Substitutions in a minibinder against a DUF3426 domain-containing protein

The target is a DUF3426 domain-containing protein from a Myxococcales bacterium.

Target sequence: MRRCYARERLVDQFPVFGEDGFSKVGGLGPDAFRITLYRDAELASAAVDTTEIPGSPGEYRLGFTPDAAGIWEVEIAYVAGRQVYAEQYEVIEPVVVGSSRPPGQG

Starting binder sequence: DIIDEVIKFLKSLGAKVLPVYKKGRQVYFALKLDGKIEHLFILLDDKGRVRRIFFNDEKISKALAKKFGVPERNVSN

Predicted structure:
Amino acid sequence: MRRCYARERLVDQFPVFGEDGFSKVGGLGPDAFRITLYRDAELASAAVDTTEIPGSPGEYRLGFTPDAAGIWEVEIAYVAGRQVYAEQYEVIEPVVVGSSRPPGQG
Amino acid sequence: DIIDEVIKFLKSLGAKVLPVYKKGRQVYFALKLDGKIEHLFILLDDKGRVRRIFFNDEKISKALAKKFGVPERNVSN
């Protein structure tokens, strides 16, 4: 499960497959998708954006900013193609910095 | 391999399974059923077990959930 920080923009990538089952579908705008977010298995409210990746037809970037720690899950439905993408993220609170100490070195 | 087990089970239900696309925990299946291509999406947990099932055919999605131990709340149509 990918770890992310609360109140930082989270980005990820998803493909959309066509009717042949392997070719990717380019040219979809945000209205092609229905998006649902969960935090700890309860509906969450946050704006999720989608953008087709330039130079990569049928590959899309999603982005949102989780506002709290927890297990977040995004669902993106491509309604016309009856496809769904989903992923989970472990969102943690950023380290509180009381001084300008660098993180430990390994 | 969990993906091979899913493919085997889908074939036992009469599906032709096209090449699978996997990215991390996301598994994209394309199935030929009665001359039509249908899309199945599976999310794996961190131990490689089936966590979520998304498929438009309710009968097949329920059969998958029963076979792989997925709670109904984690199955979507």

All structures and binding changes here are computed predictions, not laboratory measurements.

1. Q: Each mutant is compared with its parent, the best design so far. Binder A30, in strand 2, rests against the target's loop residue G21. Is binding predicted to be lost with A30I? A: Yes, it declines sharply, and the model cannot place the mutant reliably. Alanine can sit very close to a glycine backbone, where branched isoleucine probably has no room. The starting design remains the parent.

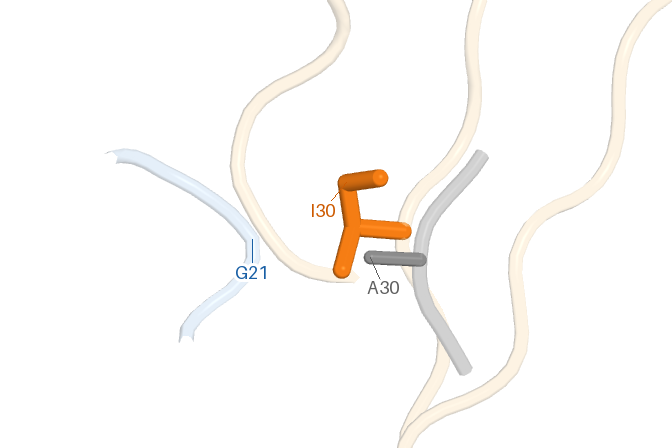
A30I beside target G21, with the old side chain gray, the new one orange and target residues blue. Throughout, dashed lines are the polar contacts of just the one model drawn; the text goes by what most predictions agree on, which may be fewer bonds.

2. Q: Binder K23, in strand 1, hydrogen-bonds to the backbone of target Q13. How would you characterise the predicted impact of K23Q on the bound state? A: It is essentially unaltered, so the parent stays. Glutamine makes the same bond, which apparently needs no positive charge, and binder Q26 adds one to the backbone of target A86.

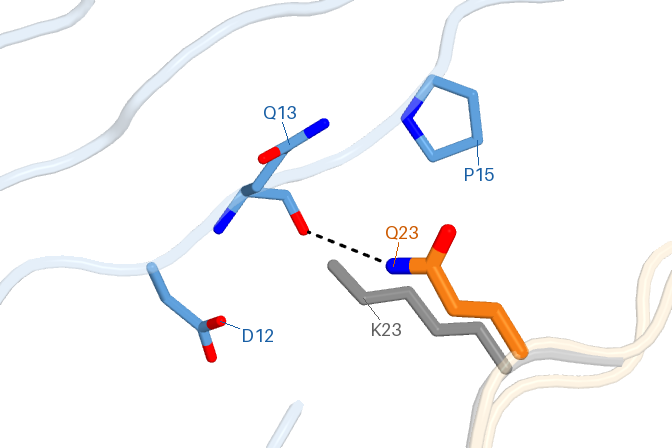
K23Q with target D12, Q13 and P15.

3. Q: Binder I42, in strand 3, makes no lasting contact with the target, while F54, in strand 4, lies against target E75, V84 and A86. Do I42F and F54W together strengthen the modelled hold? A: No, predicted binding gets weaker, and both are dropped. F42 still lies outside the interface. W54 keeps its neighbours and hydrogen-bonds to E75, but binder N56 leaves target R82. This mutant cannot tell us which substitution is responsible.

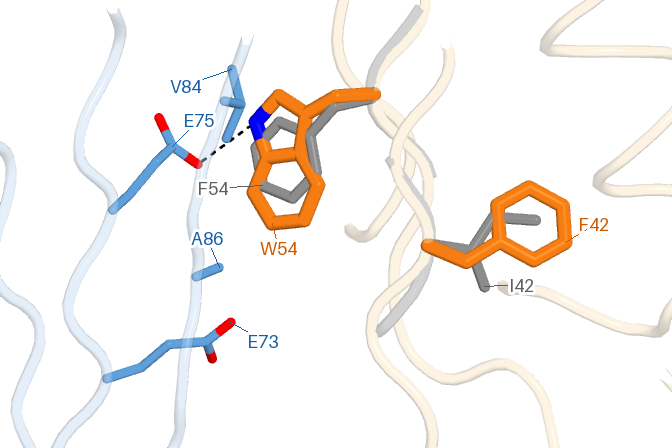
F54W and I42F with target E73, E75, V84 and A86.

4. Q: Binder P19, in strand 1, has no consistent target partner. Does P19Y cost any predicted binding? A: Yes, binding declines, and the parent stays. The tyrosine meets target F17 and F22, and binder K23 pairs with target D12. Binder Y28, however, trades its contact with target P15 for a hydrogen bond to the G21 backbone, so the new ring may come at the price of a less favourable seating.

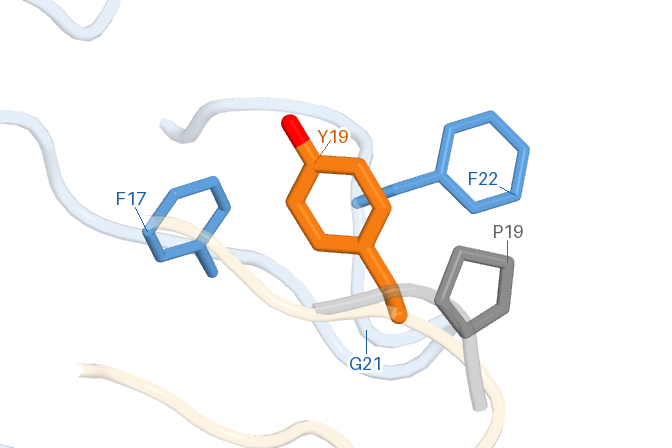
P19Y with target F17, G21 and F22.

5. Q: Binder K23 bonds to the target's Q13 backbone, and I37, in strand 3, touches target D20. What do K23H and I37V do to the modelled bound state? A: They leave it about as stable, and neither is kept. H23 makes no persistent contact, and V37 leans on target E19 instead. The Q13 bond appears dispensable.

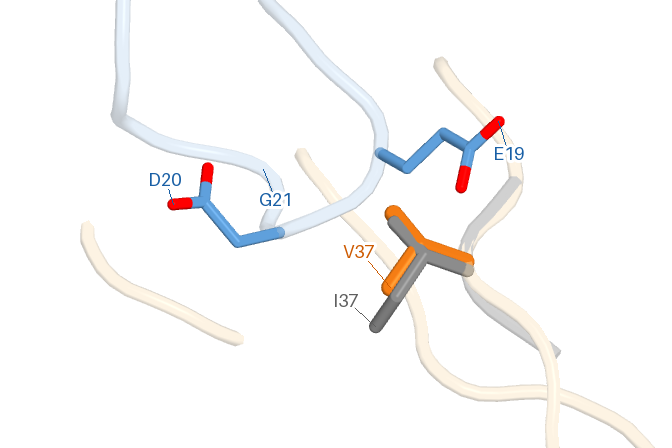
I37V with target E19, D20 and G21.

6. Q: Binder R52, in strand 4, forms salt bridges with target E73 and E75. Is R52Y expected to tighten binding? A: No, predicted binding gets much weaker, with no trustworthy complex, and the parent stays. Neutral tyrosine cannot balance the neighbouring glutamates as arginine does, which likely explains the loss.

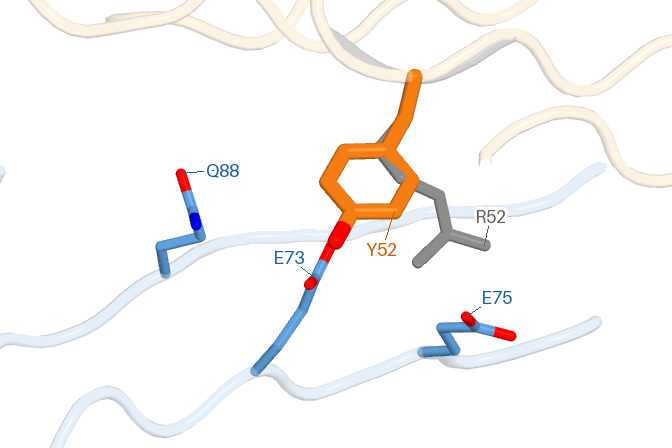
R52Y, laid onto the parent's pose, with target E73, E75 and Q88.

7. Q: Binder R25, in a loop, makes a salt bridge with target E87 and a hydrogen bond with Q88. Is predicted binding lost with R25K? A: Yes, it falls steeply, leaving the binder's position uncertain, and the mutant is discarded. Lysine preserves the charge, so the site probably needs arginine's longer reach and broad guanidinium group to engage both partners.

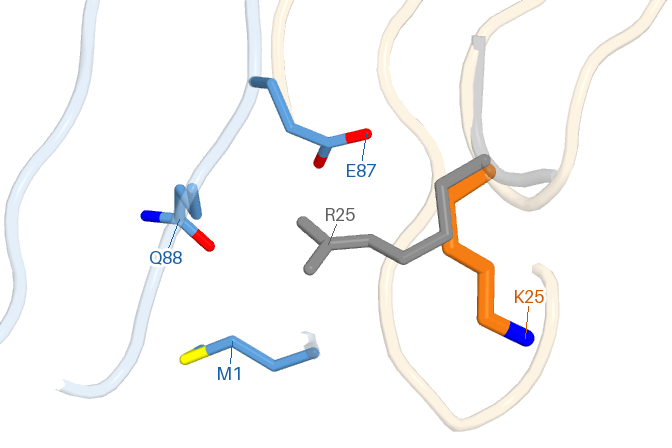
R25K with target M1, E87 and Q88.

8. Q: Binder L43, in strand 3, sits against target A86 and E87. How does L43K affect the predicted bound state? A: It is greatly destabilised, with no dependable binding mode, and leucine stays. Despite the acids nearby, this spot seems to suit a nonpolar side chain: lysine would probably bury its charge against A86.

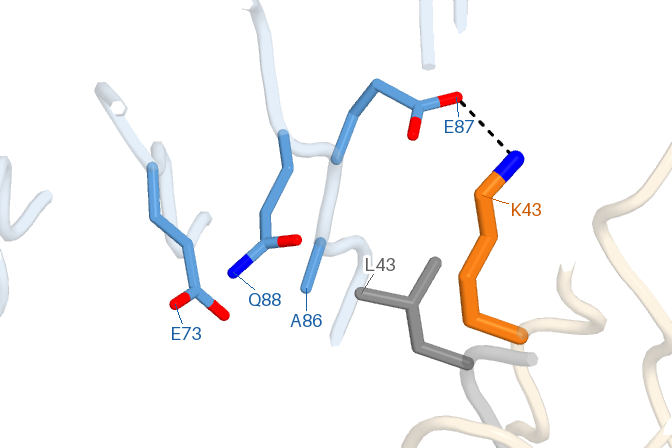
L43K with target E73, A86, E87 and Q88.

9. Q: Binder F54 covers target E75, V84 and A86. Does F54W alone strengthen the computed hold? A: No, predicted binding gets weaker, and the parent stays. Tryptophan again hydrogen-bonds to E75, but binder R51 loses its salt bridge to target E73 and binder K23 its bond to target Q13. The larger ring may nudge the binder out of place, and it could account for mutant 3 without any help from I42F.

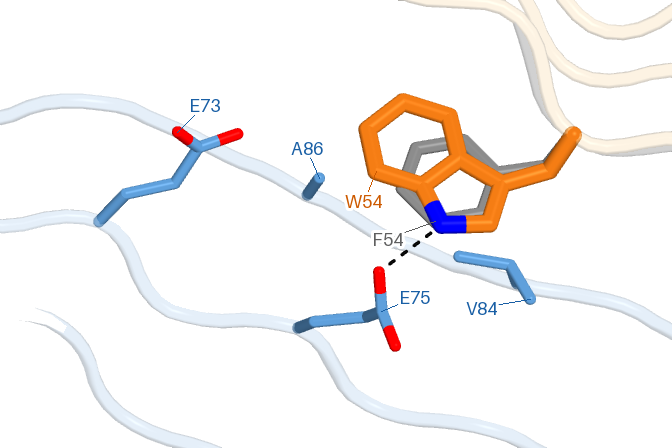
F54W with target E73, E75, V84 and A86.

10. Q: Binder I37 touches D20 in the target's loop. Does predicted binding suffer with I37Q? A: Yes, it declines heavily, so isoleucine stays. Q37 lies against target E19 and hydrogen-bonds to its backbone, while its own backbone bonds to target R82. Meanwhile binder A30 loses target G21, and binder H39 loses target F17. A longer, polar side chain seems to disturb the fit along this loop, despite the added bonds.

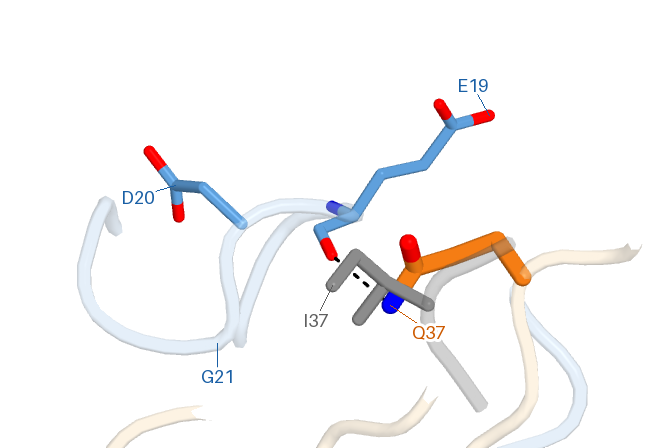
I37Q with target E19, D20 and G21.

11. Q: Binder L18, in strand 1, grazes target D20 and G21. Binder Q26, in strand 2, touches target Y85 and hydrogen-bonds to E87, while binder R51, in strand 4, pairs with target E73 and bonds to Q88. How would you characterise the modelled bound state after L18K, Q26N and R51L? A: It is strongly destabilised, and the set is dropped. K18 only brushes D20, and L51 only brushes Q88. N26 keeps its partners and adds a bond to the target's A86 backbone. Binder Y28 loses target P15, and binder H39 loses target F17 and G18. Shorter asparagine might pull the binder askew, but no single substitution can be blamed.

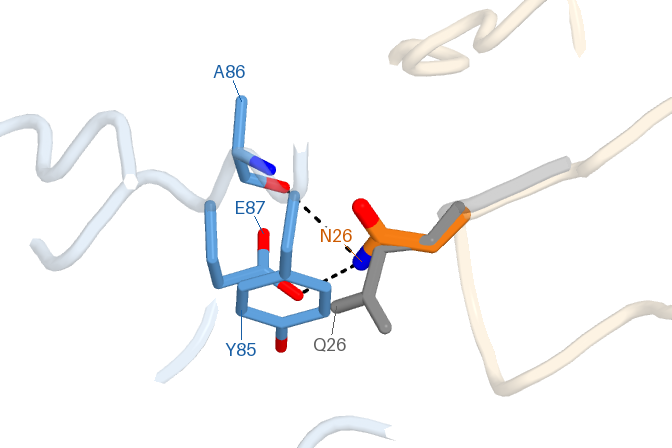
Q26N with target Y85, A86 and E87.

12. Q: Binder F41, in strand 3, lies across the target strand at V84, Y85 and A86. Does F41M strengthen the predicted hold? A: Yes, predicted binding strengthens, and this mutant becomes the parent. M41 touches only Y85 and A86, and binder Q26 gains a hydrogen bond to the A86 backbone. Binder contacts from Y21 to P15, K23 to Q13 and L43 to E87 disappear. Flexible methionine may let the strands settle together better, though the contacts alone do not explain the gain.

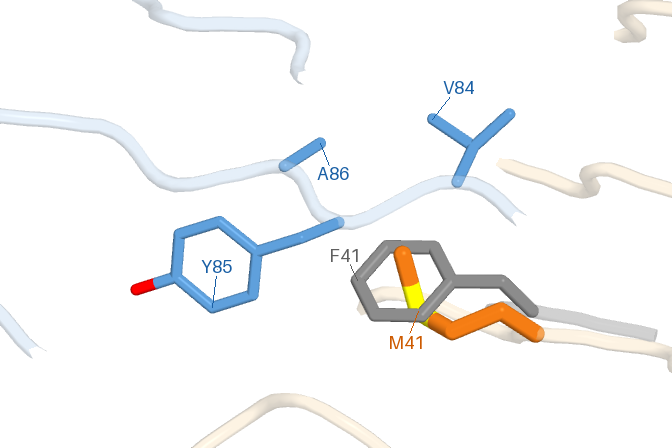
F41M with target V84, Y85 and A86.

13. Q: In the new parent, binder I37 still touches target D20. Is predicted binding lost with I37V? A: No, it is preserved without improving, so the parent stays. Valine again shifts to target E19. Set beside I37Q, this suggests that a compact, branched, nonpolar side chain matters more than which loop residue it meets.

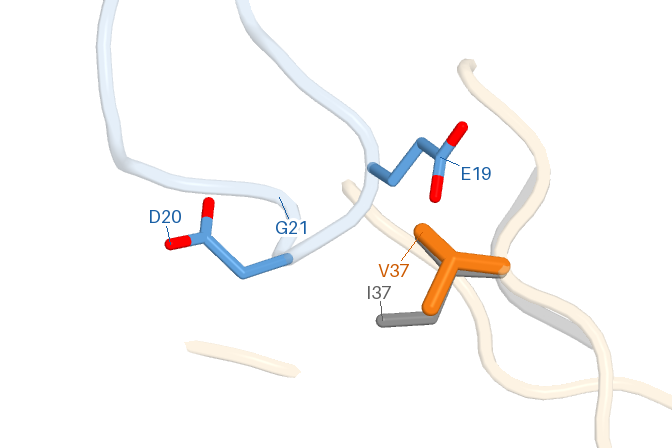
I37V with target E19, D20 and G21.

14. Q: In binder strand 1, L18 grazes target D20, P19 has no regular partner, and Y21 lies against target F17. What is the predicted impact of L18K, P19Y and Y21E on the bound state? A: It is stabilised, and all three pass into the next parent. K18 stays clear of the target, Y19 meets target G21 and F22, and E21 still touches F17. Binder H39 gains contact with G21, although binder K23 comes near the like-charged target K24. P19Y was unfavourable alone in the starting design, so its effect may depend on its surroundings. The credit belongs to the set.

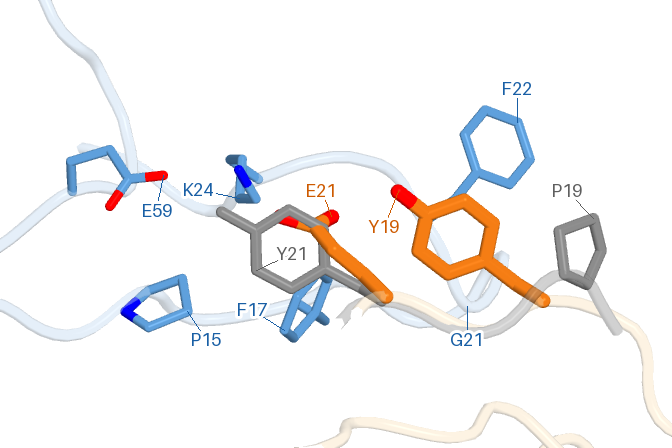
Y21E and P19Y with target P15, F17, G21, F22, K24 and E59.

15. Q: Binder Y28, in strand 2, rests on target P15 and F17, and binder L43 on target A86. Do Y28R and L43A strengthen the modelled hold? A: No, predicted binding gets far weaker, with no credible placement, and the parent stays. Arginine brings charge to a nonpolar patch, and alanine probably leaves a gap over A86. Either or both could be at fault.

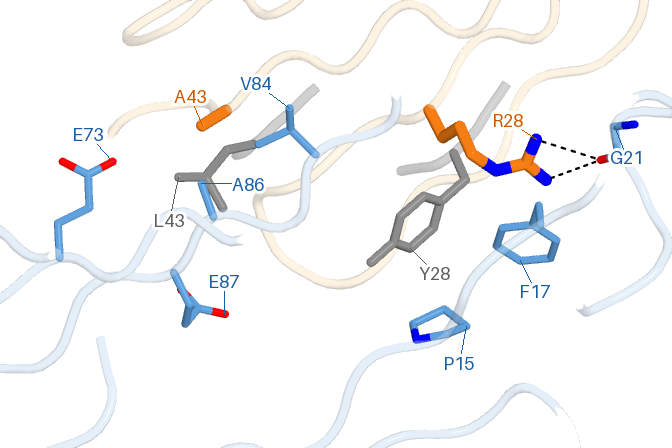
Y28R and L43A with target P15, F17, G21, E73, V84, A86 and E87.

16. Q: Binder Y28 and L43 have those same partners, target P15 and F17 for the first and A86 for the second. Is predicted binding lost with Y28I and L43I? A: Yes, it drops severely, the complex is again uncertain, and neither is kept. Being nonpolar is apparently not enough. The flat ring, leucine's particular branching, or both may be needed.

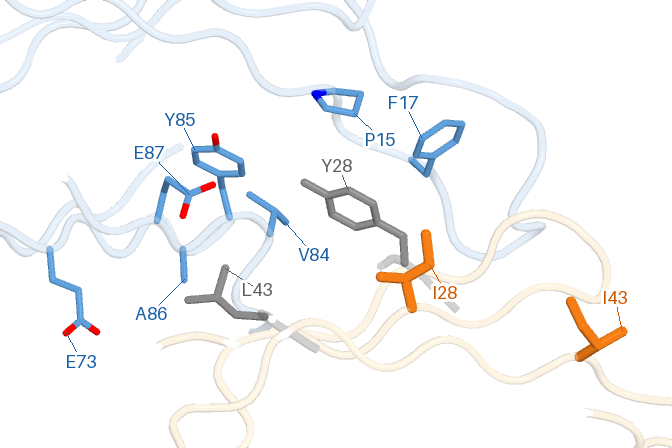
Y28I and L43I with target P15, F17, E73, V84, Y85, A86 and E87.

17. Q: Binder R51 forms a salt bridge with target E73 and a hydrogen bond with Q88, while binder S76, in a loop, has no stable target contact. How does the predicted bound state respond to R51L and S76K? A: It is stabilised, and the double mutant becomes the parent. L51 merely skims Q88, while K76 forms a salt bridge with target E75. Across the interface, binder K18 and V20 meet target F22, and V20 also meets F17, as binder Y19 leaves F22, A30 leaves G21 and H39 leaves G18. The new charge pair may offset the old one, but neither substitution is tested alone.

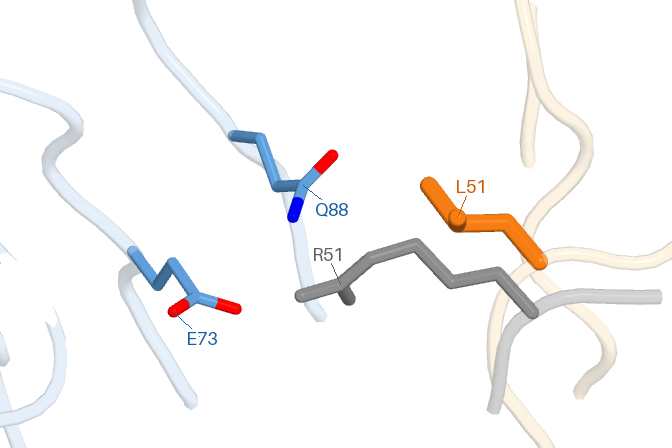
R51L with target E73 and Q88.

18. Q: Binder E21 now touches target F17 and pairs with target K24, near the like-charged target E59. Does E21D strengthen the predicted hold? A: No, predicted binding gets weaker, and glutamate stays. D21 hardly reaches F17 and makes no salt bridge. Binder K18 and V20 lose their aromatic partners, although binder Y19, K23 and A30 pick up contacts. Aspartate is probably too short to serve both F17 and K24.

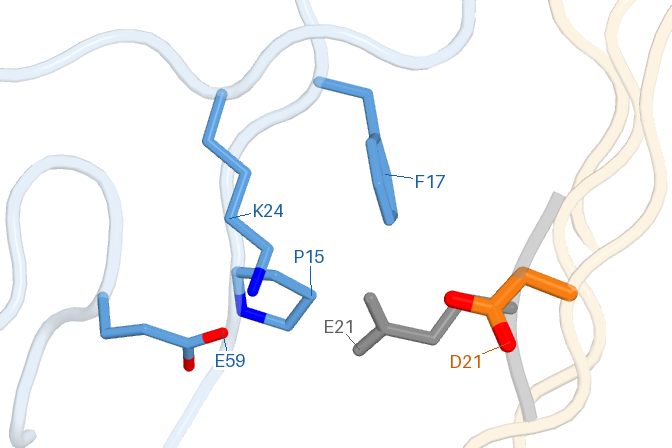
E21D with target P15, F17, K24 and E59.

19. Q: Binder M41 lies against target Y85 and A86. Is predicted binding lost with M41L? A: No, it is preserved at about the same level, and the parent stays. Leucine touches the same residues. Binder Y19, A30 and H39 regain contacts with the target's loop, while K18 and V20 give theirs up. Position 41 seems to suit a medium-sized aliphatic side chain, with or without sulfur.

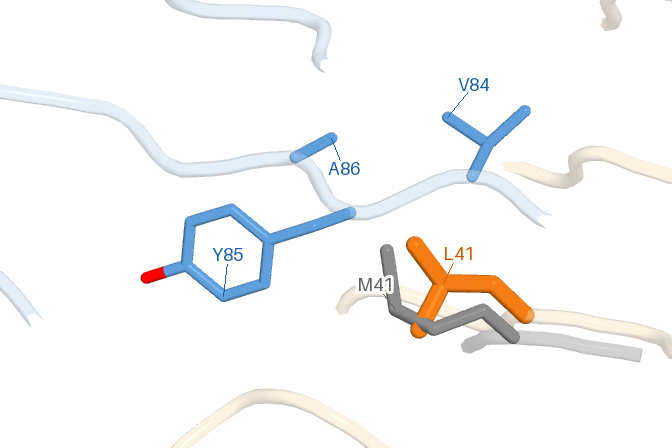
M41L with target V84, Y85 and A86.

The best design overall is mutant 17, which carries L18K, P19Y, Y21E, F41M, R51L and S76K. It is predicted to bind far better than the starting design, and its interface is modelled with confidence.

Final binder sequence: DIIDEVIKFLKSLGAKVKYVEKKGRQVYFALKLDGKIEHLMILLDDKGRVLRIFFNDEKISKALAKKFGVPERNVKN

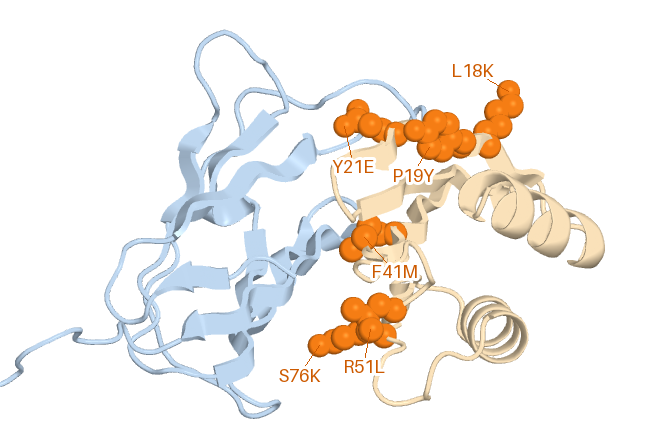
The final complex, with the target pale blue, the binder pale orange and side chains that differ from the start as orange spheres.

The predictions favour positive charge facing the target's acidic strands. Binder R25 engages target E87 and Q88, and binder R52 engages E73 and E75, with K76 also reaching E75. The arginine at binder position 51 can be given up, at least alongside S76K.

Over target V84 to A86, they favour nonpolar side chains of the right size: methionine or leucine at binder position 41 and phenylalanine at 54, with binder Q26 hydrogen-bonding to target A86 and E87. Leucine is best retained at 43, although it makes no persistent contact in the final model.

Around target P15 to K24, they favour keeping binder Y28 against P15 and F17, with binder V20 and H39 also covering F17. Binder position 30 suits small alanine, 37 suits isoleucine or valine, and 21 suits a glutamate long enough to reach target K24. Binder position 23 is tolerant.

The predictions argue against extra bulk at binder positions 30 and 54, lysine at 25 or 43, tyrosine at 52, glutamine at 37 and aspartate at 21. On this target, a matching charge or an added hydrogen bond appears to be no substitute for a side chain that fits.